The starting design is an antibody Fv that sits against strands and adjoining loops of a bacterial cupin domain protein, making contact through its heavy chain. All structures and outcomes described here are computed predictions, and none rests on a measured affinity.

Target sequence: MKFNAIHVDTHGETHFGDEEFHERELAMGPPPNPVGRLSDFGAVTSMSVISFPAGTEAPAHNAPQPYICIILSGVGEVATSDGHSRRFQAGELLFCNDLTGKGHVTRAITDLTLAFVNRLCR

Starting design: VH: QVQLVQSGAEVKKPGASVKVSCKAFGYTFTPAEIHWVRQAPGQGLEWVGWIIPGSGVTRYAQKFQGRVTMTRDTSISTAYMELSRLRSDDTAVYYCAREKFLYYRRFDSWGQGTMVTVSS VL: DIQMTQSPSSVSASVGDRVTIACQASQYINILLNWYQQRPGKAPQLLIYAADALESGVPSRFSGSGSGTDFTLTINSLQPEDFATYYCQQWKSQPWTFGGGTKLEIK

Modelled complex:
């Protein structure tokens, strides 16, 4: 299963790309309990929820460590240093892996509520 | 081609209000900021504020807070700037300018300007 | 507020000359500096963004340099259409401030 991500190349430019996770079946208990498909992101160190009013902008910044940004409500927009931008809305995840380089810029298109999930490794 | 077309010149008395329009062509209107910048005769450029057309969210330079209102009508891809309680030092050409949300932000398209003259 | 200081305020030059225009920010702005050209009676037009990146369609005789607080616009082999006023503009923080302009006049 593939999820949206920000990566940095060897020249320090940031790009949109994918973070891919192996998908496996997980039974929620003995039959007749349901069977789901699991993508395991691994261990996390912390999770927080933050809200921004519409029009809030963050200047260029890196991910200080690998983290997941989950849009809980509203619409956000992210631009990478290679000249691309994307909008993200409720239900979307963004893996931020640009630990070095030029970073990315963000803004809240609407009132925006996010979850930030700090990953333990990678 | 991206184009911003502004309303015609205005002559006003001190204390009146003026509403300048800026119609956008050739791009998706709602996600790009529209900024307003003015230039008094023989002077430099002064930023007035911006609007995000999709949400209607605005930000104004402190100097204009309380006298400027920026609005839009997304059905006709048009942004508006209204300046109230006009003074003679508000005489200027008023420009609208587009700014796409990009890593390196800039005004990549400008309207032709609208002369607003405030005379006693 | 970040103050932008341009020098010189005006310059006289001939077609074919090389002209350099300076812009200084009152605070560190990294490379978040744009240059605009304004011909008489016309709207400004973007020339350069991010200190040194040429906007599409801008002639290669224009170049920008600098970072931090000190920036330069250079015009090589001046053409008749280059006689205009040039403005720098910072993009670090609101309010978005412009330099006072440099008027380039024919000698």
């Amino acid at each position: 299963m593939k999820f949206n991500a920000i990566h940095v190349d060897t020249h320090g430019e940031t790009h949109f790309g994918d973070e891919e996770f192996h998908e496996r079946e997980l039974a929620m208990g003995p039959p007749p309990n349901p069977v789901g498909r699991l993508s395991d992101f691994g261990a996390v160190t912390s999770m927080s929820v933050i809200s921004f009013p519409a029009g809030t902008e963050a200047p260029a910044h890196n991910a200080p460590q690998p983290y997941i940004c989950i849009i809980l409500s509203g619409v956000g927009e992210v631009a990478t240093s290679d000249g691309h931008s994307r909008r993200f809305q409720a239900g979307e995840l963004l893996f931020c892996n640009d630990l070095t380089g030029k970073g990315h810029v963000t803004r809240a298109i609407t009132d925006l509520t996010l979850a930030f999930v700090n990953r333990l490794c990678r | 081609q991206v184009q911003l077309v502004q309303s015609g010149a205005e002559v006003k008395k001190p204390g009146a209000s003026v509403k300048v329009s800026c119609k956008a062509f050739g791009y998706t209107f709602t996600p790009a900021e529209i900024h307003w910048v003015r230039q008094a005769p023989g002077q430099g450029l002064e930023w007035v504020g911006w609007i995000i057309p999709g949400s209607g969210v605005t930000r104004y330079a402190q100097k204009f807070q309380g006298r400027v209102t920026m609005t839009r009508d997304t059905s006709i891809s048009t942004a508006y700037m209204e300046l109230s309680r006009l003074r003679s030092d508000d005489t200027a050409v008023y420009y609208c300018a587009r700014e796409k949300f990009l890593y390196y932000r800039r005004f990549d398209s400008w309207g032709q300007g609208t002369m607003v003259t405030v005379s006693s | 507020d970040i103050q932008m200081t341009q020098s010189p305020s005006s310059v006289s030059a001939s077609v074919g000359d090389r002209v350099t225009i300076a812009c200084q920010a009152s605070q560190y702005i990294n490379i978040l500096l744009n240059w605009y050209q304004q011909r008489p009676g016309k709207a400004p037009q973007l020339l350069i963004y991010a200190a040194d990146a040429l906007e599409s369609g801008v002639p290669s005789r224009f170049s920008g340099s600098g970072s931090g607080t000190d920036f330069t616009l250079t015009i090589n082999s001046l053409q008749p259409e280059d006689f205009a006023t040039y403005y720098c503009q910072q993009w670090k923080s609101q309010p978005w401030t412009f330099g006072g302009g440099t008027k380039l006049e024919i000698k």

Binder residues carry the prefix H: for the heavy chain or L: for the light chain, and target residues have no prefix. Numbering is sequential along each chain.

In the starting model, CDR-H3 lays H:F101 across the strand residues E77 to A79 and V105 to R107, while H:Y103 reaches the neighbouring loops. H:R105 forms a salt bridge with E57, and H:E33 of CDR-H1 forms one with R107. H:P31 rests against R87 and accepts a backbone hydrogen bond from R107. In CDR-H2, H:S55 hydrogen-bonds to the backbone of I109 and H:V57 touches A54. Each round compares one mutation with the baseline, the best design up to that point.

## Round 1: H:F101K

H:F101K ranks far worse than the starting design, which remains the baseline. The phenylalanine covers E77, V78, A79, V105, T106 and R107, whereas the lysine variant cannot be placed reliably on the target. A flexible, charged chain is probably a poor substitute for a flat ring over the nonpolar side chains of A79 and V105.

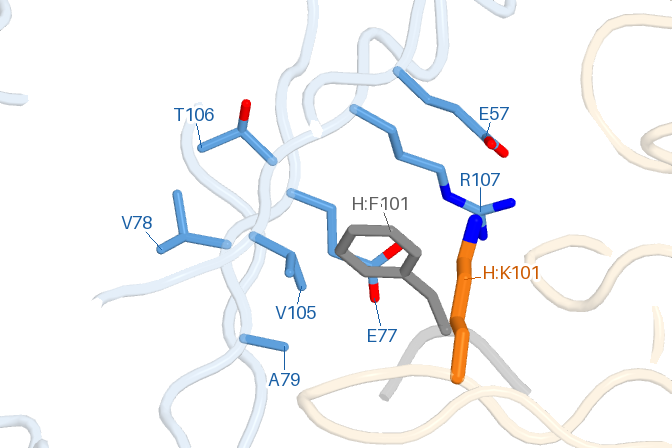
H:F101K is laid onto the earlier pose near E77, A79, V105 and R107, with the old side chain in gray, the new one in orange and target residues in blue. Each close-up shows one of several predicted models, with close polar atoms joined by dashes; the text goes by what most predictions agree on, which may be fewer bonds.

## Round 2: L:Q94Y

Predicted affinity increases with L:Q94Y in CDR-L3. The glutamine has no consistent contact with the target, but the tyrosine lies against E57 and hydrogen-bonds to it. Its long, rigid side chain appears to span a gap, offering both a ring surface and a hydroxyl suited to a carboxylate. The mutation joins the baseline.

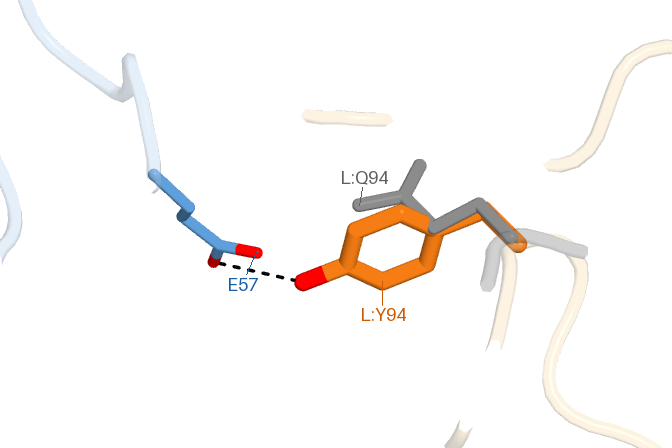
L:Q94Y is shown with target residue E57.

## Round 3: H:F101L

H:F101L is predicted to be severely damaging and is not kept. In the baseline, the phenylalanine covers its strand patch and also makes a hydrogen bond from its backbone to S85. With leucine, the model finds no dependable binding arrangement. Because leucine is also nonpolar, the result suggests that the patch needs the size or flatness of the ring as well as its hydrophobicity.

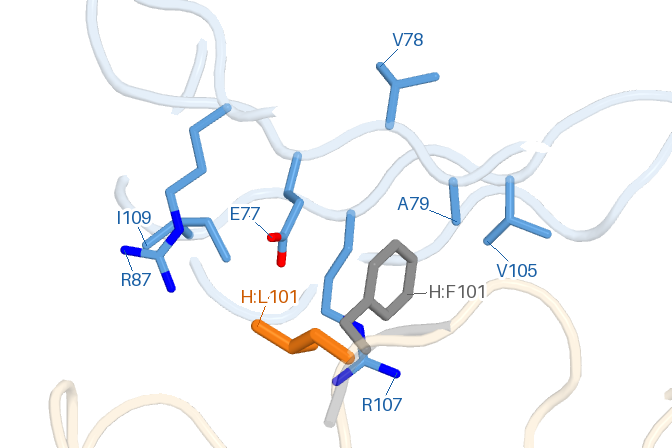
H:F101L is shown among target residues including E77, A79, V105 and R107.

## Round 4: H:E33R

The charge reversal H:E33R ranks about the same as the baseline, so glutamate stays. The glutamate lies against R107 and forms a salt bridge with it, but sits near the like charge of E57. Arginine inverts this arrangement, pairing with E57 while approaching R107. Elsewhere, the H:S55 bond to I109 and the H:V57 contact with A54 disappear, as does the unfavorable proximity of H:R105 to R107. These gains and losses plausibly cancel.

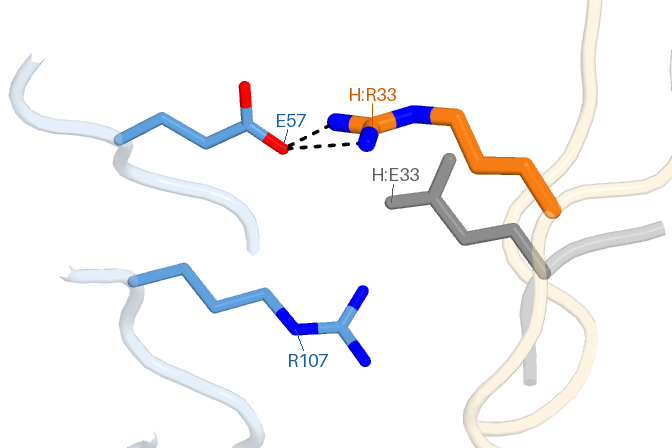
H:E33R is shown with target residues E57 and R107.

## Round 5: H:S55N

H:S55N in CDR-H2 is expected to reduce affinity sharply, and the baseline is unchanged. Serine hydrogen-bonds to the backbone of I109 in a target loop, while the asparagine variant yields no trustworthy complex. An amide may fit this spot less well than a short hydroxyl, but the contacts do not explain so large an effect.

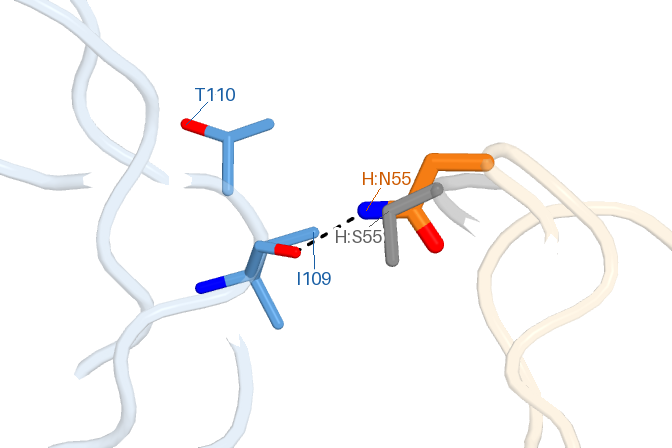
H:S55N is shown beside target residues I109 and T110.

## Round 6: H:Y103A

With H:Y103A, the design is far less likely to bind, by the model. The tyrosine nestles among A60, T80, S81, K102, H104 and V105 and hydrogen-bonds to the backbone of K102. Alanine has neither the ring nor the hydroxyl, which probably explains why the position of the variant on the target becomes uncertain. Tyrosine is retained.

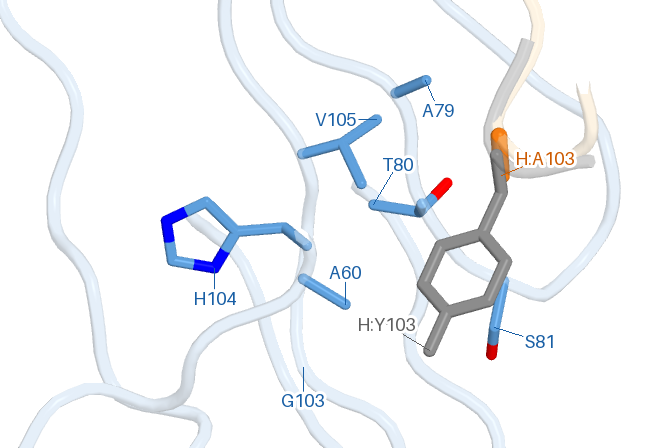
H:Y103A is laid onto the earlier pose near A60, T80, S81, H104 and V105.

## Round 7: H:P31D

H:P31D in CDR-H1 is predicted to be advantageous and is carried forward with L:Q94Y. The proline backbone accepts a hydrogen bond from R107, whereas the aspartate only grazes R87. The neighbouring H:T30 gains a backbone hydrogen bond to R87, and H:F101 loses contact with V78. The benefit may be largely indirect, with the loop settling differently once proline no longer constrains it. A negative charge near an arginine could also help.

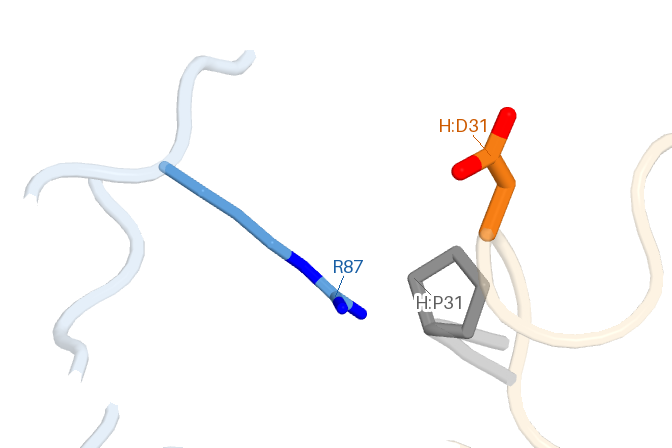
H:P31D is shown with target residue R87.

## Round 8: H:R105A

Predicted affinity decreases steeply with H:R105A in CDR-H3, and the mutation is dropped. The arginine forms a salt bridge with E57 despite lying close to R107, and without it the model cannot dock the binder convincingly. The pairing with E57 seems to be worth much more than any relief from the nearby positive charge.

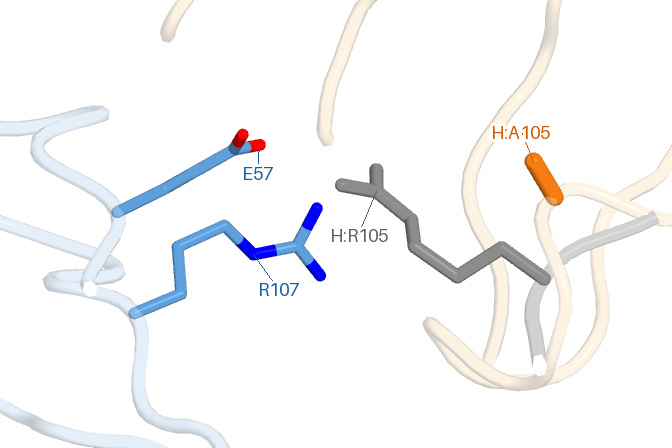
H:R105A is laid onto the earlier pose beside E57 and R107.

## Round 9: H:F101E

H:F101E ranks far worse than the baseline and is set aside. The contacts with E77, A79 and V105 to R107 are lost, along with the backbone bond to S85, and the glutamate merely brushes G83. H:L102 now meets E77 and R107 but evidently does not compensate. A carboxylate is probably ill suited to a partly nonpolar patch that already contains the acidic E77.

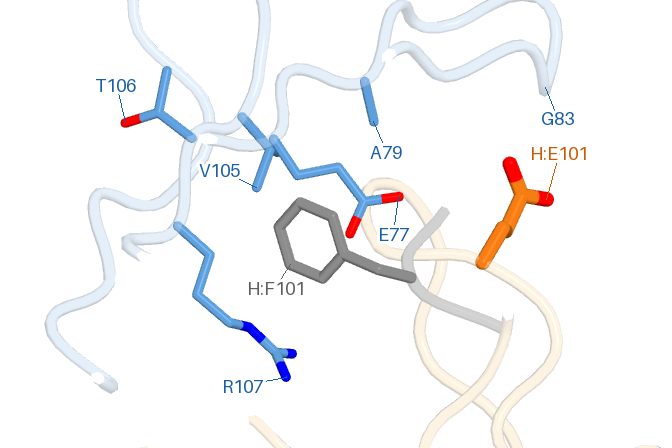
H:F101E is shown with target residues including E77, A79, G83, V105 and R107.

## Round 10: H:Y103R

H:Y103R is predicted to be highly damaging, so tyrosine stays. Its fit among the loops around T80 and H104, with the bond to the K102 backbone, gives way to a complex too uncertain to interpret. Arginine is large and can donate hydrogen bonds, yet like alanine it ranks far worse. This suggests that the site prefers a neutral aromatic ring, and a positive charge near K102 may add a penalty.

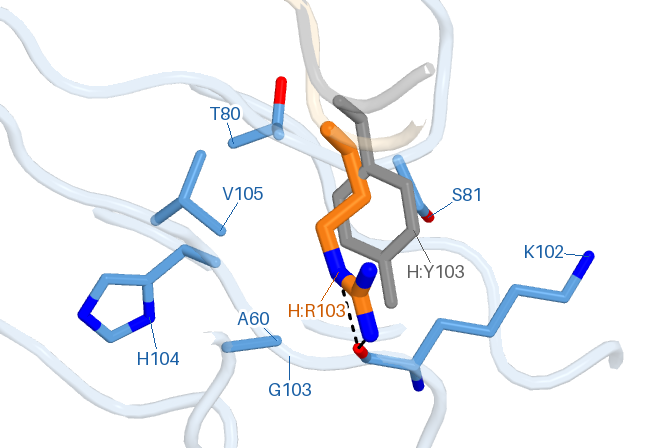
H:Y103R is shown with target residues including A60, T80, K102 and H104.

## Round 11: H:E33D

H:E33D is expected to enhance affinity greatly and enters the baseline. Before the mutation, the glutamate rests against R107 and forms a salt bridge with it, but in this design it also lies near the acidic E77. Aspartate, shorter by one methylene, keeps the salt bridge while giving up both the packing against R107 and the close approach to E77. The likely advantage is attraction without an accompanying repulsion, whereas arginine in round 4 only exchanges one like-charge neighbour for another.

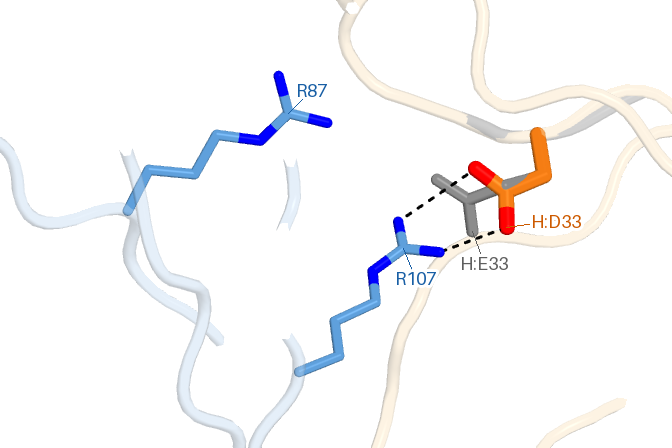
H:E33D is shown with target residues R87 and R107.

## Round 12: L:I31N

L:I31N in CDR-L1 leaves predicted affinity essentially unchanged and is not adopted. Neither isoleucine nor asparagine makes a lasting contact with the target, so the switch from a nonpolar to a polar side chain presumably has little bearing on the interface.

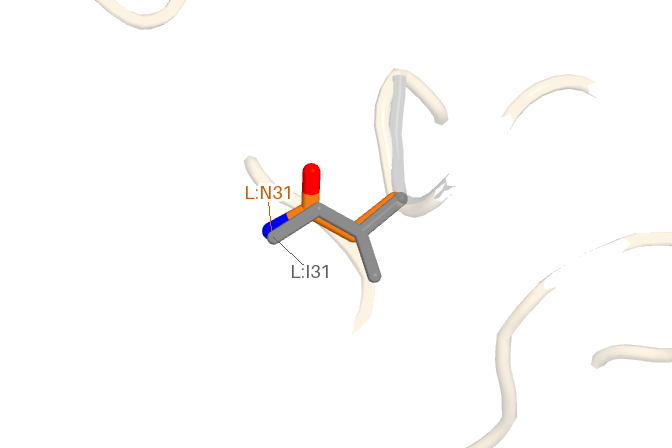
L:I31N is shown with no target residue close enough to be drawn.

## Round 13: H:S55W

H:S55W is predicted to be tolerated, ranking about level with the baseline, which keeps serine. The serine bonds to the I109 backbone and touches T110. Tryptophan gives up that bond and spreads over V75, R87, I109 and T110. In addition, H:I52 meets R107, H:F101 regains V78 and H:R59 bonds to the backbone of G55, while H:V57 leaves A54.

The broader contact may offset the lost interactions. Since tryptophan is accommodated, neither added bulk nor loss of the hydroxyl alone accounts for the asparagine result in round 5.

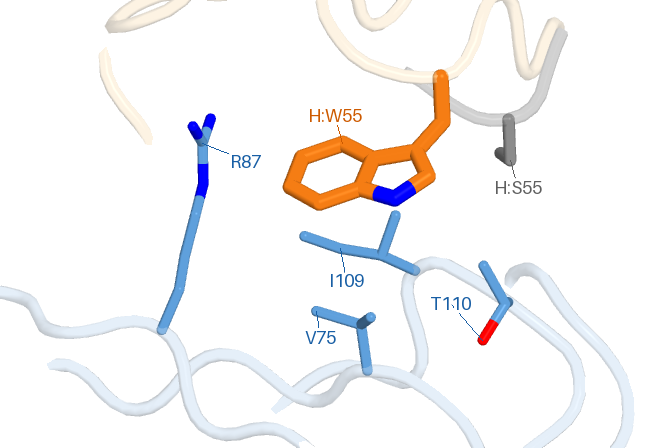
H:S55W is shown with target residues V75, R87, I109 and T110.

## Round 14: H:F101Y

By the model, H:F101Y makes the design much less likely to bind, and phenylalanine is retained. The tyrosine loses the strand patch and the backbone bond to S85, making only a glancing contact with G83. H:L102 moves against E77 and R107, as it does in round 9, while H:I52 meets R107 and H:Y103 loses H104. The site apparently has no room or suitable partner for the added hydroxyl, so an aromatic ring is not sufficient.

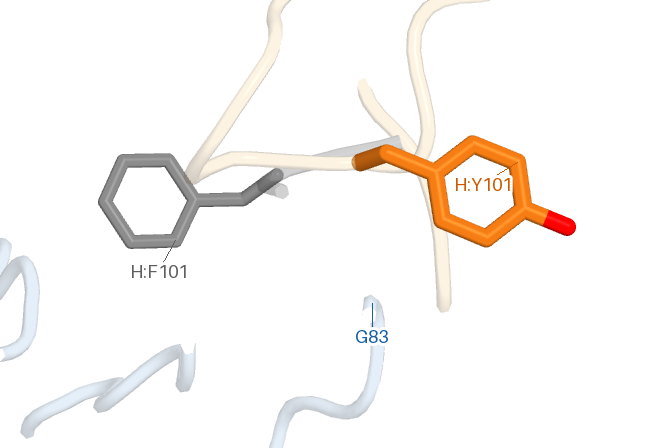
H:F101Y is shown near G83, with the earlier binder laid onto the new pose.

## Round 15: H:T30Q

H:T30Q in CDR-H1 ranks about the same as the baseline and is not carried forward. Threonine and glutamine both hydrogen-bond to R87 through their backbone, which probably explains why exchanging the side chain matters little.

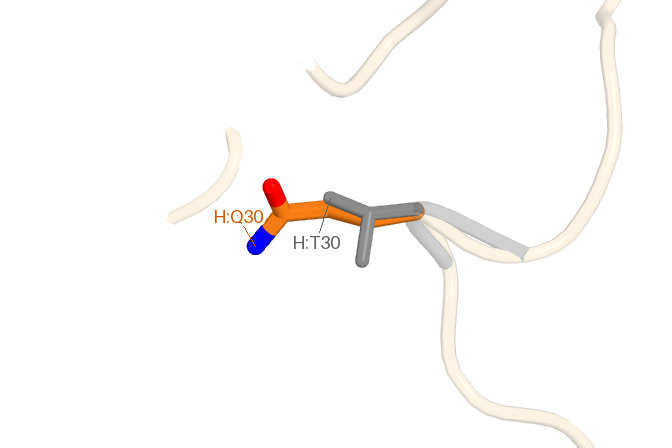
H:T30Q is shown with no target residue near enough to be drawn.

## The final design

The best design is the baseline set in round 11. It combines L:Q94Y, H:P31D and H:E33D, ranks far better than the start and has a confidently predicted interface.

Final design: VH: QVQLVQSGAEVKKPGASVKVSCKAFGYTFTDADIHWVRQAPGQGLEWVGWIIPGSGVTRYAQKFQGRVTMTRDTSISTAYMELSRLRSDDTAVYYCAREKFLYYRRFDSWGQGTMVTVSS VL: DIQMTQSPSSVSASVGDRVTIACQASQYINILLNWYQQRPGKAPQLLIYAADALESGVPSRFSGSGSGTDFTLTINSLQPEDFATYYCQQWKSYPWTFGGGTKLEIK

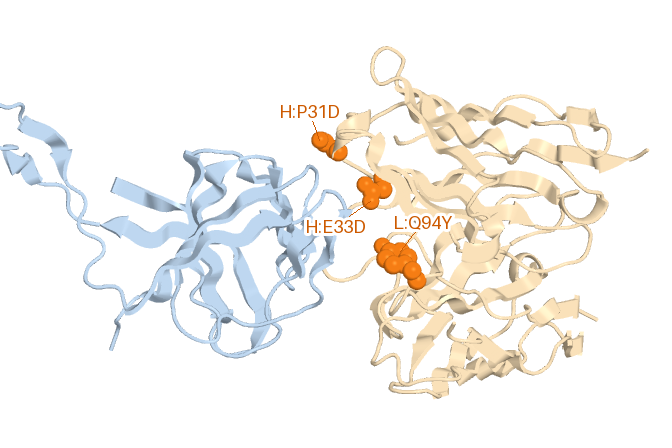
The whole final complex is shown with the target in pale blue, the binder in pale orange and the side chains that differ from the start as orange spheres.

## What the predictions favor

The predictions favor an interface built on CDR-H3, with phenylalanine at H:101 over the strands around A79 and V105, tyrosine at H:103 bonded to the K102 backbone, and arginine at H:105 paired with E57. Around this core, they favor matching the target's charged residues with side chains of suitable reach. A short aspartate at H:33 pairs with R107 while staying clear of nearby acids, and a tyrosine at L:94 extends to E57. Aspartate is preferred to proline at H:31, possibly because it lets the adjacent backbone engage R87.

H:55 accepts either a small hydrogen-bonding serine or a broad tryptophan, and the mutations tried at H:30 and L:31 make little difference. The changes to avoid are asparagine at H:55, alanine at H:105, alanine or arginine at H:103, and every replacement tried at H:101, where even leucine and tyrosine are predicted to be severely damaging.